User: The target is the THAP4-like heme-binding beta-barrel domain-containing protein from Pseudomonadota.
Target sequence: MKKLLALGITAAISAPVMAEHSTIDGMDFGPLTPLVGTWKSVETGGVDMSPGQTDSAVGKGGPAVTPFYEVMTFEVAADATNASDQYLVALYYKQEVFRKADDSKFHDQRGYLIYDQENQIVYNSFCVPRTTCVTAEGPAGNTMILKASVRGIAESEYMTANAKTTDFIINMSISDDTLTYSQTTSLDIYGKPFAHTDTSTLEKVK
Starting minibinder: NEAEDEENRRILFEQIKREFRAFFPDTPELQELIELMKDLTEEDLVELFQKFILNQLNMEELLEEAREMLEENRRRQ

Predicted starting complex, target first:
Amino acid sequence: MKKLLALGITAAISAPVMAEHSTIDGMDFGPLTPLVGTWKSVETGGVDMSPGQTDSAVGKGGPAVTPFYEVMTFEVAADATNASDQYLVALYYKQEVFRKADDSKFHDQRGYLIYDQENQIVYNSFCVPRTTCVTAEGPAGNTMILKASVRGIAESEYMTANAKTTDFIINMSISDDTLTYSQTTSLDIYGKPFAHTDTSTLEKVK
Amino acid sequence: NEAEDEENRRILFEQIKREFRAFFPDTPELQELIELMKDLTEEDLVELFQKFILNQLNMEELLEEAREMLEENRRRQ
């Protein structure tokens, strides 16, 4: 009976298919593809949020809110193969962050944003000048949540003893002309948790 | 100063709104959340957003949290 073909065909058609993206230098960066280039803060830029601690200098429970702006650049870096099996493609990125109030540099970061097309995973591997490096990971998509626990964090002995990084989470949303991210870097300082939180929106430079 | 503080609050509110609009579908629930945020203190906005990222709260959980914060604020008046 010819109706049996519909059931078999429907099952095969239902297989998940990721949308293909154009390649760059023969590499498929998937949802990361729009990132290549230069990005600058929108008018509202970004905000750094540190929760006020009991008896803090900014007052009880008062948030330390610091508006900033930034420039990010992404460029094709390289591919790699792990364990003769996992094939990866990487973008190298630079991030330079400045306080809106006085244009002083607030944060500096270098990293790789890395795509595993077969397994649909994105990694964010980066280092910052305060002697901390992170590899966060999560499912690939135009909107992503990338996480690292202590296994994905490397830091100096001083940082572990005095301001241990316990967790990192970043939400990223990527389109052709807009990049939005929000992240929390969790620290254990003097036996107290400290959630350093940021949110920022960038637009692509034309 | 007070002008700088007001500008910082505007930027904070706008950036949190941008994140929620980038992360969540455009629904009546999202618009309700944004309206509730207008009545939250700066401290509550920071706390709400930190909880959102740390615990990856969904829209229902965000609405519940925002409503609880507003309820607590009313009891302290």
């Amino acid at each position: 009976m010819k109706k049996l073909l519909a059931l078999g065909i429907t099952a095969a058609i239902s297989a998940p298919v990721m949308a293909e993206h154009s390649t760059i230098d023969g590499m498929d960066f998937g949802p990361l593809t729009p990132l290549v280039g230069t990005w600058k803060s929108v008018e509202t830029g970004g905000v750094d949020m540190s929760p006020g601690q009991t008896d803090s200098a900014v007052g009880k429970g008062g948030p330390a809110v610091t508006p900033f702006y930034e420039v990010m650049t992404f460029e094709v870096a390289a591919d790699a193969t792990n364990a003769s099996d996992q094939y990866l493609v990487a973008l190298y990125y630079k991030q330079e962050v400045f306080r809106k109030a006085d244009d002083s540099k607030f944060h500096d970061q270098r990293g790789y944003l890395i795509y595993d097309q077969e397994n649909q995973i994105v990694y964010n591997s980066f280092c910052v000048p305060r002697t901390t490096c992170v590899t966060a990971e999560g499912p690939a998509g135009n909107t992503m949540i990338l996480k690292a626990s202590v296994r994905g964090i490397a830091e100096s002995e001083y940082m572990t003893a005095n301001a241990k990084t316990t967790d990192f989470i970043i939400n990223m949303s990527i389109s052709d002309d807009t990049l939005t991210y929000s992240q929390t870097t969790s620290l254990d300082i003097y036996g107290k948790p400290f959630a350093h939180t940021d949110t920022s929106t960038l637009e692509k430079v034309k | 100063n007070e002008a700088e503080d007001e500008e910082n609050r505007r930027i904070l509110f706008e950036q949190i709104k941008r994140e929620f609009r980038a992360f969540f579908p455009d629904t009546p629930e999202l618009q309700e959340l944004i309206e509730l945020m207008k009545d939250l203190t700066e401290e509550d906005l920071v706390e709400l957003f930190q909880k959102f990222i740390l615990n990856q709260l969904n829209m229902e959980e965000l609405l519940e949290e925002a409503r609880e914060m507003l309820e607590e604020n009313r009891r302290r008046q």
Structures and binding outcomes alike are computed here, read from how a model scores the interface, and nothing is measured. Does R10K+F23H disrupt the binder's predicted association with the target?

Expert: Both positions are on helix 1. In the parent sequence, R10 forms a salt bridge with the target's E43, and F23 packs on the target's T143, I145 and N171. Yes, association is predicted to be clearly disrupted. K10 finds no lasting partner on the target, H23 only grazes T44, and the binder settles in a different pose. Swapping a greasy aromatic ring for a smaller, more polar one may be what loosens it, though the two mutations are not separated. The parent sequence changes only when a candidate is predicted to do better, so it stays as it is.

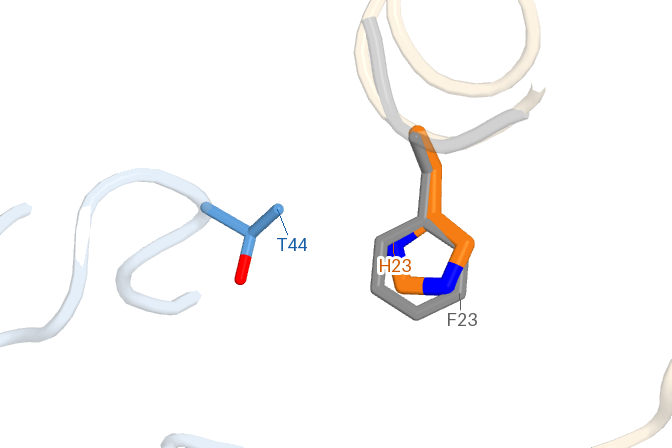
F23H beside the target's T44, with the old side chain in gray, the new one in orange and the target in blue; the old binder is laid onto the new pose. In every panel, a dashed line is a polar contact in that particular model; the text goes by what most predictions agree on, which may be fewer bonds.

User: Briefly: E4P+E14H and predicted binding?

Expert: These are also on helix 1. E4 makes marginal contact with the target's A101, while E14 packs on T44. The prediction is that the pair impairs binding, and severely. The model finds no trustworthy placement for this candidate, so its new contacts can't be read. Proline tends to disturb helices, which may contribute, but nothing here shows which mutation does the harm. The parent sequence is kept.

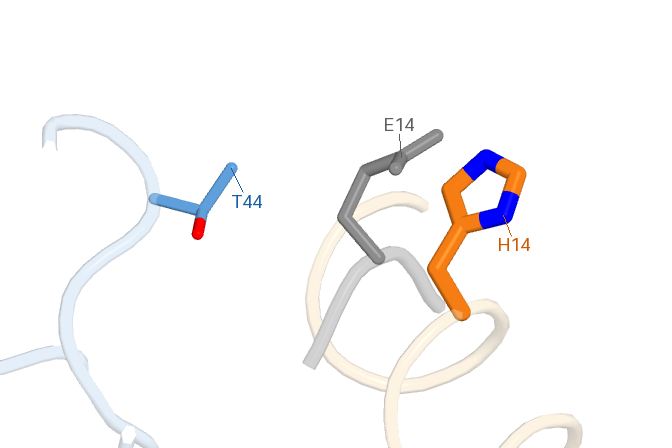
E14H on the binder, with the target's T44.

User: True or false: E14L+E43A would boost the binder's predicted affinity for the target.

Expert: E14 packs on the target's T44. The binder's own E43, on helix 3, packs on the target's G62 and P63. False; predicted affinity goes clearly down. L14 merely brushes T44, and A43 has no steady contact. Elsewhere, Q15 gains a hydrogen bond and packing with T199 but gives up its hydrogen bond to T44, and R10 loses its salt bridge with the target's E43. Alanine's side chain is probably too short to cover the surface that glutamate covered. The parent sequence stands.

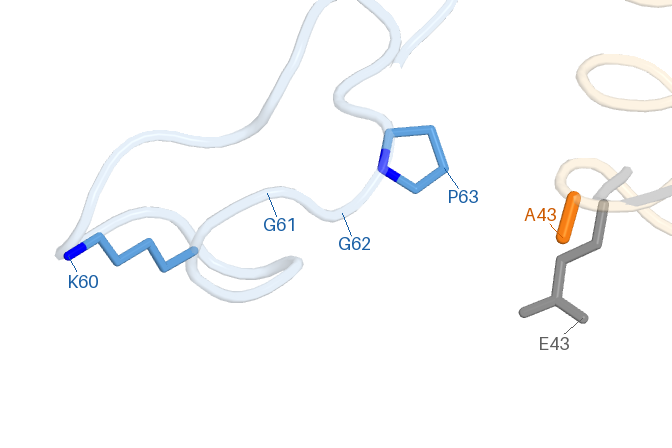
E43A on the binder, with the target's K60, G61, G62 and P63.

User: Does A22L+E43D render the binder less effective at binding the target, by prediction?

Expert: A22, on helix 1, packs on the target's T180, and the binder's E43 packs on G62 and P63. Yes, it is predicted to be far less effective. L22 still packs on T180, and D43 keeps P63 but not G62. Meanwhile E14 and Q15 both stop packing on T44. Leucine is bulkier than alanine and may nudge helix 1 away from T44, but D43 changes at the same time, so this is only an inference. The parent sequence remains.

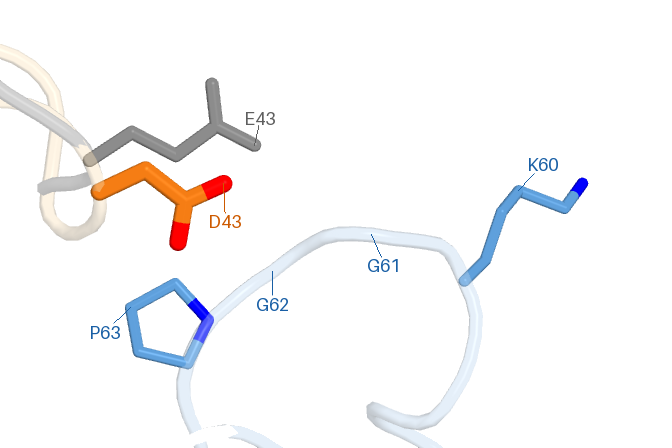
E43D on the binder, with the target's K60, G61, G62 and P63.

User: Does L12V+Q50Y disrupt predicted association?

Expert: L12, on helix 1, packs on the target's M49 and V65. Q50, on helix 3, packs on P51 and T197, and its side chain hydrogen-bonds to the backbone of A195. Yes, association is predicted to be heavily disrupted. The modelled pose is too uncertain to say what V12 or Y50 touches. Tyrosine's bulk may not fit where glutamine sat, but the contacts can't confirm that. The parent sequence is unchanged.

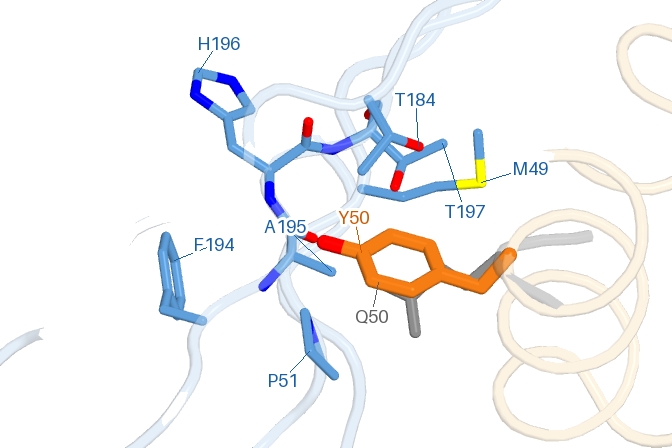
Q50Y, with the variant laid onto the earlier design's pose, near the target's M49, P51, T184, F194, A195, H196 and T197.

User: Briefly: R10Q+Q50Y and predicted binding?

Expert: R10 holds the salt bridge to the target's E43, and Q50 has the contacts just described with P51, T197 and A195. The predicted effect is a severe impairment. Again no dependable pose emerges. Glutamine carries no charge, so it can't replace the salt bridge, which is one plausible cost. Q50Y is now in two badly weakened candidates with different partners, which raises suspicion without isolating it. The parent sequence is retained.

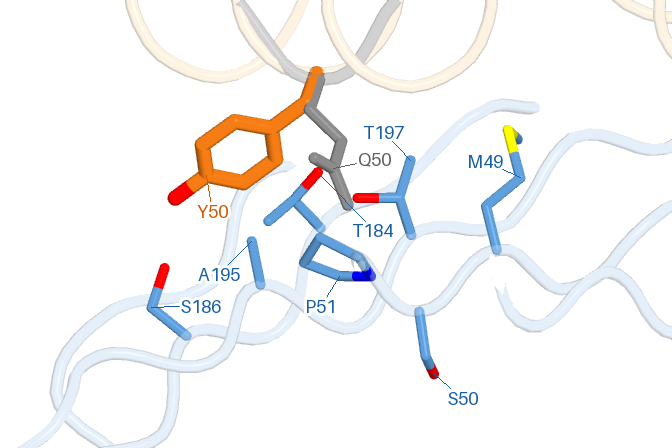
Q50Y, with the variant laid onto the earlier design's pose, near the target's M49, S50, P51, T184, S186, A195 and T197.

User: True or false: Q15E+Q50N would boost the binder's predicted affinity.

Expert: Q15, on helix 1, is a busy residue: it hydrogen-bonds to the target's T44 and T201 and to the backbone of G45, and packs on T44, G45 and V47. Q50 packs on P51 and T197 and bonds to the backbone of A195. False; affinity is predicted to go clearly down. The binder adopts a different pose, in which E15 packs on V65 while N50 packs on and hydrogen-bonds to T199. Glutamate's negative charge may be unwelcome so near the target's own E43. The parent sequence carries on.

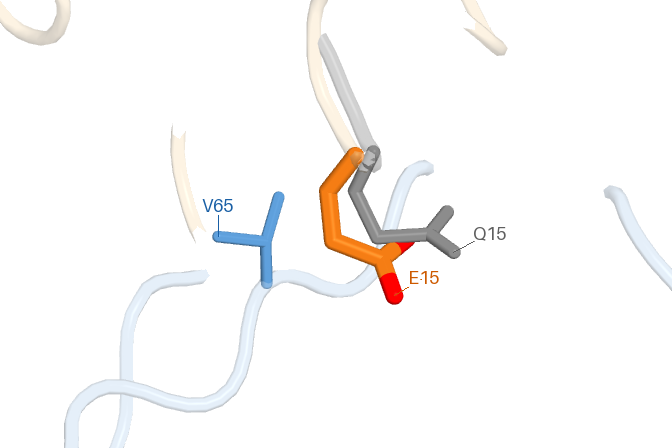
Q15E beside the target's V65, with the old binder laid onto the new pose.

User: Does R10Q+F49P render the binder less effective, by prediction?

Expert: R10 pairs with the target's E43. F49, on helix 3, packs on the target's M49, S182, T197 and T199. Yes, much less effective, according to the prediction. The model offers no reliable pose, so the new contacts are unknown. Proline within helix 3 probably disturbs the helix itself, though the loss of R10's charge comes along with it. The parent sequence holds.

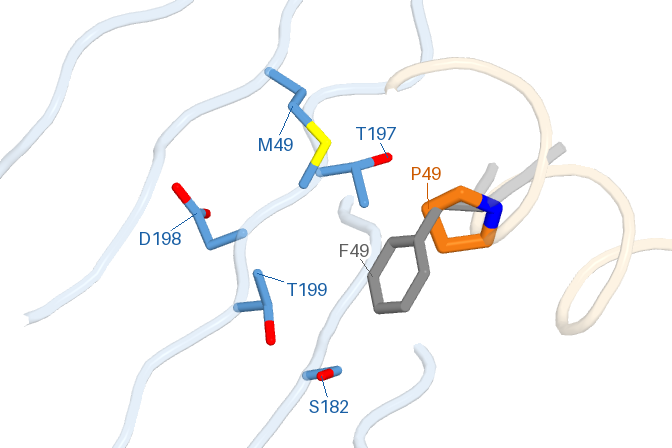
F49P, with the variant laid onto the earlier design's pose, near the target's M49, S182, T197, D198 and T199.

User: Does E42I+Q56G disrupt predicted association?

Expert: E42, on helix 3, packs on the target's P63. Q56, in a loop, packs on I145 and hydrogen-bonds to N171. Yes, association is predicted to be clearly disrupted. I42 still packs on P63, but G56 has no steady contact with the target. Q15 gains packing on T199 and Q50 a hydrogen bond to T197, and neither gain rescues the candidate. Glycine has no side chain with which to replace glutamine's contacts, a likely part of the loss. The parent sequence stays.

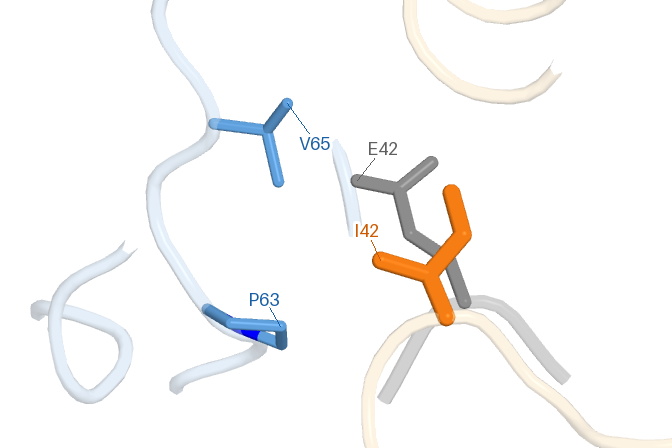
E42I on the binder, with the target's P63 and V65.

User: Briefly: N8Q+F49Y and predicted binding?

Expert: N8, on helix 1, packs on the target's P67, and F49 packs on M49, S182, T197 and T199. The prediction is a severe impairment. With no confident placement of the candidate, the contacts don't explain why. Tyrosine is phenylalanine with an added hydroxyl, and that extra size and polarity may not be tolerated here, but N8Q could equally matter. The parent sequence is kept.

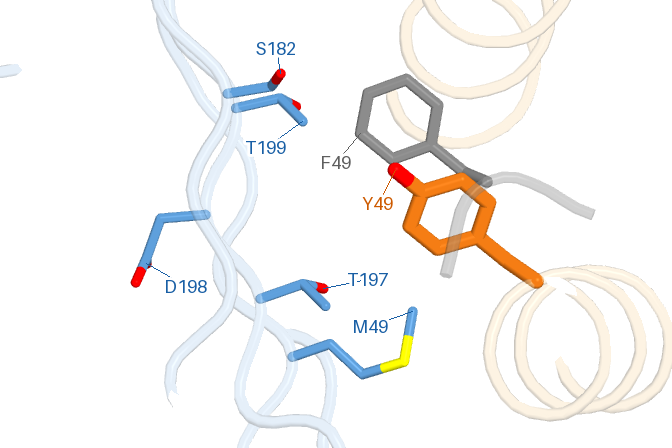
F49Y on the binder, with the target's M49, S182, T197, D198 and T199.

User: True or false: I11L+E14Y would boost the binder's predicted affinity.

Expert: I11, on helix 1, packs on the target's V47 and P67, and E14 packs on T44. False; affinity is predicted to fall sharply. L11 keeps P67 but trades V47 for T44, and Y14 scarcely meets T44. R10 loses its salt bridge with the target's E43, and Q15 shifts its packing from T44 to T199. Leucine is the same size as isoleucine but shaped differently, which may be why it misses V47. The parent sequence stands.

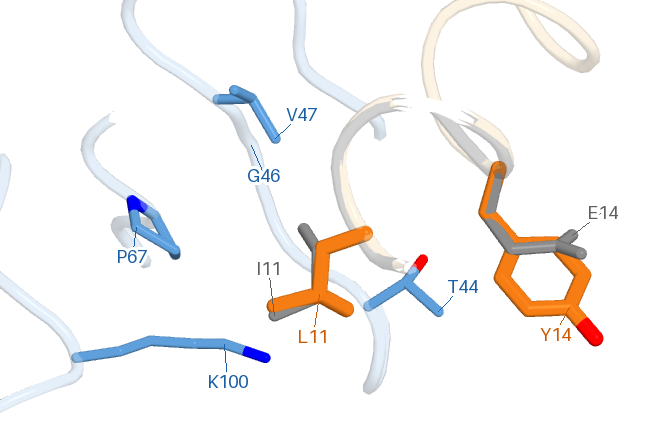
I11L and E14Y on the binder, with the target's T44, G46, V47, P67 and K100.

User: Does I16Y+E19D render the binder less effective, by prediction?

Expert: Both are on helix 1. I16 only skims the target's T199, while E19 hydrogen-bonds to N171 and S182 and packs on S182. Yes, the candidate is predicted to be far less effective. The mutated residues themselves gain contacts: Y16 packs on T199, and D19 packs on T199 and hydrogen-bonds to S182 and T199. The cost appears elsewhere, as N8 leaves P67 and R10 loses its salt bridge with the target's E43. Tyrosine's bulk may shift the helix, so local gains needn't help overall. The parent sequence remains.

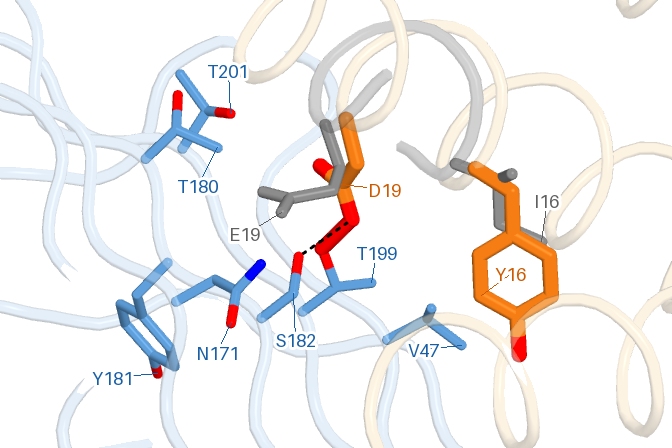
I16Y and E19D on the binder, with the target's V47, N171, T180, Y181, S182, T199 and T201.

User: Does I11V+A22L disrupt predicted association?

Expert: I11 packs on the target's V47 and P67, and A22 packs on T180. Yes, association is predicted to be strongly disrupted. V11 keeps V47 but loses P67, while L22 stays on T180. L12 moves from V65 to V47, Q15 picks up T199, and E14 comes off T44. Valine is smaller than isoleucine and may simply not reach P67. A22L has now accompanied two large losses, each time with another mutation. The parent sequence is unchanged.

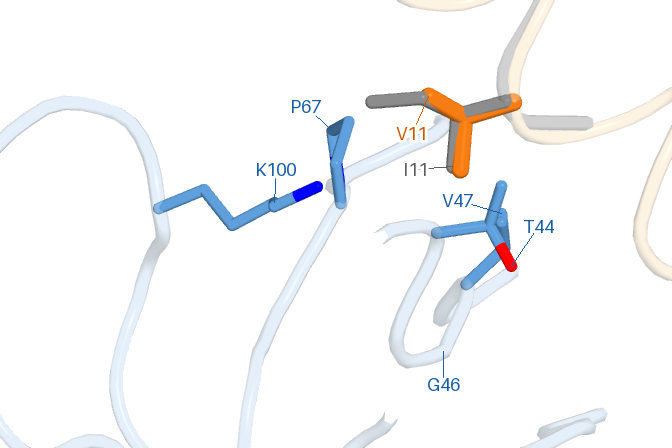
I11V on the binder, with the target's T44, G46, V47, P67 and K100.

User: Briefly: I16L+L54T and predicted binding?

Expert: I16 skims the target's T199, and L54, on helix 3, packs on T184. Binding is predicted to be clearly impaired. L16 touches T199 as lightly as before, and T54 makes only slight contact with I169, T184 and A195. Q15 drops T44 for T199 and S200, and I11 no longer packs on V47. Threonine is smaller and more polar than leucine, so it probably covers this patch less well. The parent sequence is retained.

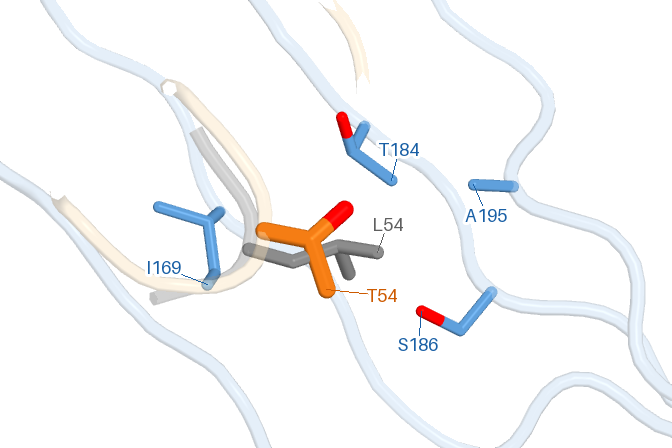
L54T on the binder, with the target's I169, T184, S186 and A195.

User: True or false: E19M+F23W would boost the binder's predicted affinity.

Expert: E19 hydrogen-bonds to the target's N171 and S182 and packs on S182. F23 packs on T143, I145 and N171. True, affinity is predicted to go clearly up. M19 packs on N171, T180 and S182, and W23 keeps all of F23's contacts while adding M144. There are small costs: I11 and Q15 no longer pack on V47, nor Q50 on T197. Larger hydrophobic side chains probably cover more of these strands, though the two mutations share the credit. Both are carried forward, so the parent sequence now has M19 and W23.

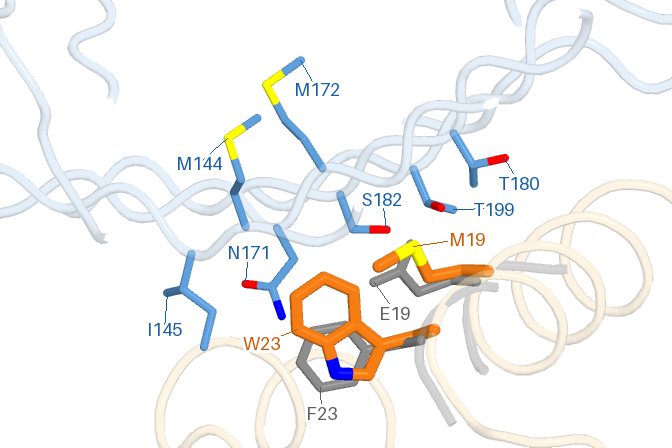
E19M and F23W on the binder, with the target's M144, I145, N171, M172, T180, S182 and T199.

User: Does E4K+L12Y render this new parent sequence less effective, by prediction?

Expert: E4 barely meets the target's A101, and L12 now packs on V47, M49 and V65. Yes, far less effective, the prediction says. K4 has no steady contact, and Y12 packs only on P63, having lost all three of leucine's partners. Tyrosine is larger and more polar than leucine, and probably suits this greasy patch poorly. The parent sequence with M19 and W23 stays.

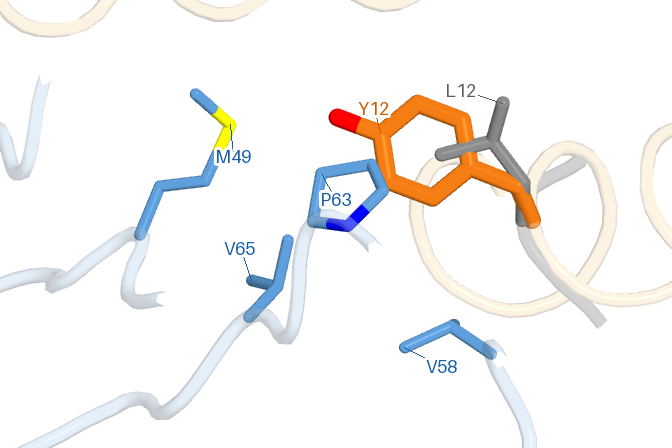
L12Y, with the old binder laid onto the new pose, near the target's M49, V58, P63 and V65.

User: Does F49H+Q50H disrupt predicted association?

Expert: F49 packs on the target's M49, S182, T197 and T199, and in this parent sequence Q50 packs only on P51. No, association is predicted to be clearly promoted. H49 keeps M49, S182 and T199 and adds a hydrogen bond to S182, while H50 hydrogen-bonds to T197. Nearby, M19 gains Y181, E42 gains V65 and I53 gains Q183. Histidine can both pack and hydrogen-bond, which plausibly suits a surface rich in serine and threonine. The pair is not separated, and both mutations join the parent sequence.

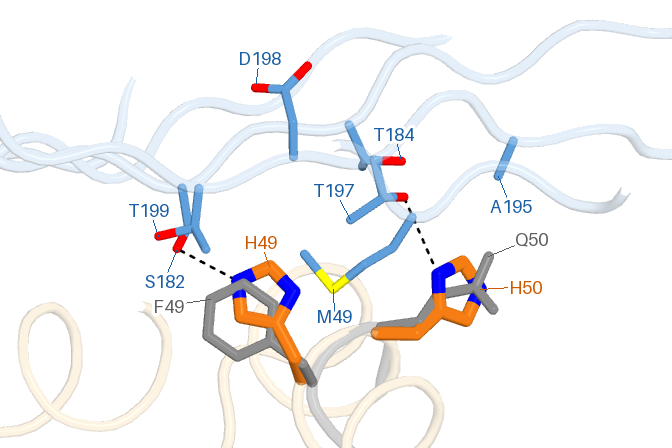
F49H and Q50H on the binder, with the target's M49, S182, T184, A195, T197, D198 and T199.

User: Briefly: A22H+I53Y and predicted binding?

Expert: A22's backbone hydrogen-bonds to the target's S173, and its side chain packs on T180. I53, on helix 3, packs on I169, N171, S182, Q183 and T184. The pair is predicted to impair binding severely. No dependable pose results, so the contacts are silent on the cause. Both replacements are larger and more polar than what they replace, and may not fit. The parent sequence is kept.

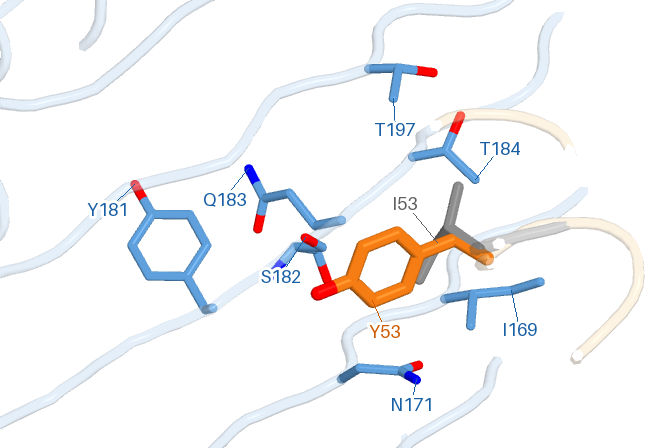
I53Y, with the variant laid onto the earlier design's pose, near the target's I169, N171, Y181, S182, Q183, T184 and T197.

User: Which sequence comes out best?

Expert: The parent sequence carrying E19M, F23W, F49H and Q50H, which is predicted to bind far better than the starting one.
Best binder: NEAEDEENRRILFEQIKRMFRAWFPDTPELQELIELMKDLTEEDLVELHHKFILNQLNMEELLEEAREMLEENRRRQ

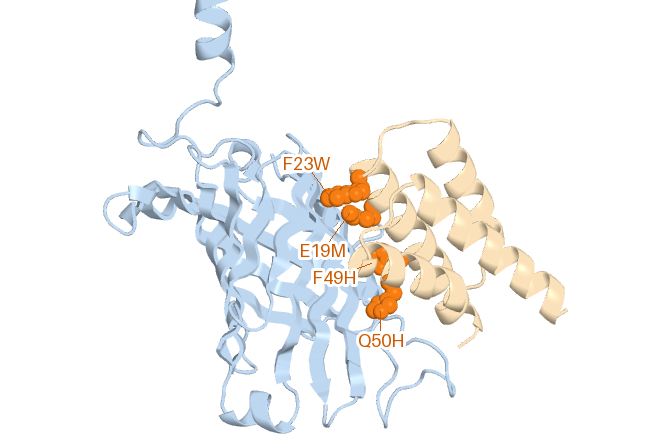
The whole final complex, with the target in pale blue, the binder in pale orange and the side chains that differ from the start as orange spheres.

User: So what does this target want from a binder?

Expert: The predictions favor two helices with different jobs. On helix 1, position 23 wants a large aromatic: tryptophan appears in a gain, histidine in a loss. Position 19 does well with methionine against N171, T180, Y181 and S182. Positions 11 and 12 want their original isoleucine and leucine against V47, P67, M49 and V65, since even close relatives appear only in weakened candidates. Position 22 favors small alanine. R10 should keep its positive charge for the target's E43, and Q15 should stay neutral and able to hydrogen-bond around T44, G45 and T201.

On helix 3, positions 49 and 50 favor histidine, which packs and hydrogen-bonds near S182 and T197. I53 and L54 supply greasy contact around T184, and the binder's E43 seems worth keeping at full length beside P63. In the loop, Q56 reaches I145 and N171, which glycine can't do.

What to avoid is proline in the helices and new tyrosines: those tried at positions 12, 14, 16, 49, 50 and 53 all came in candidates predicted to be far worse. Every candidate paired two mutations, so these are leanings for single positions, not proofs.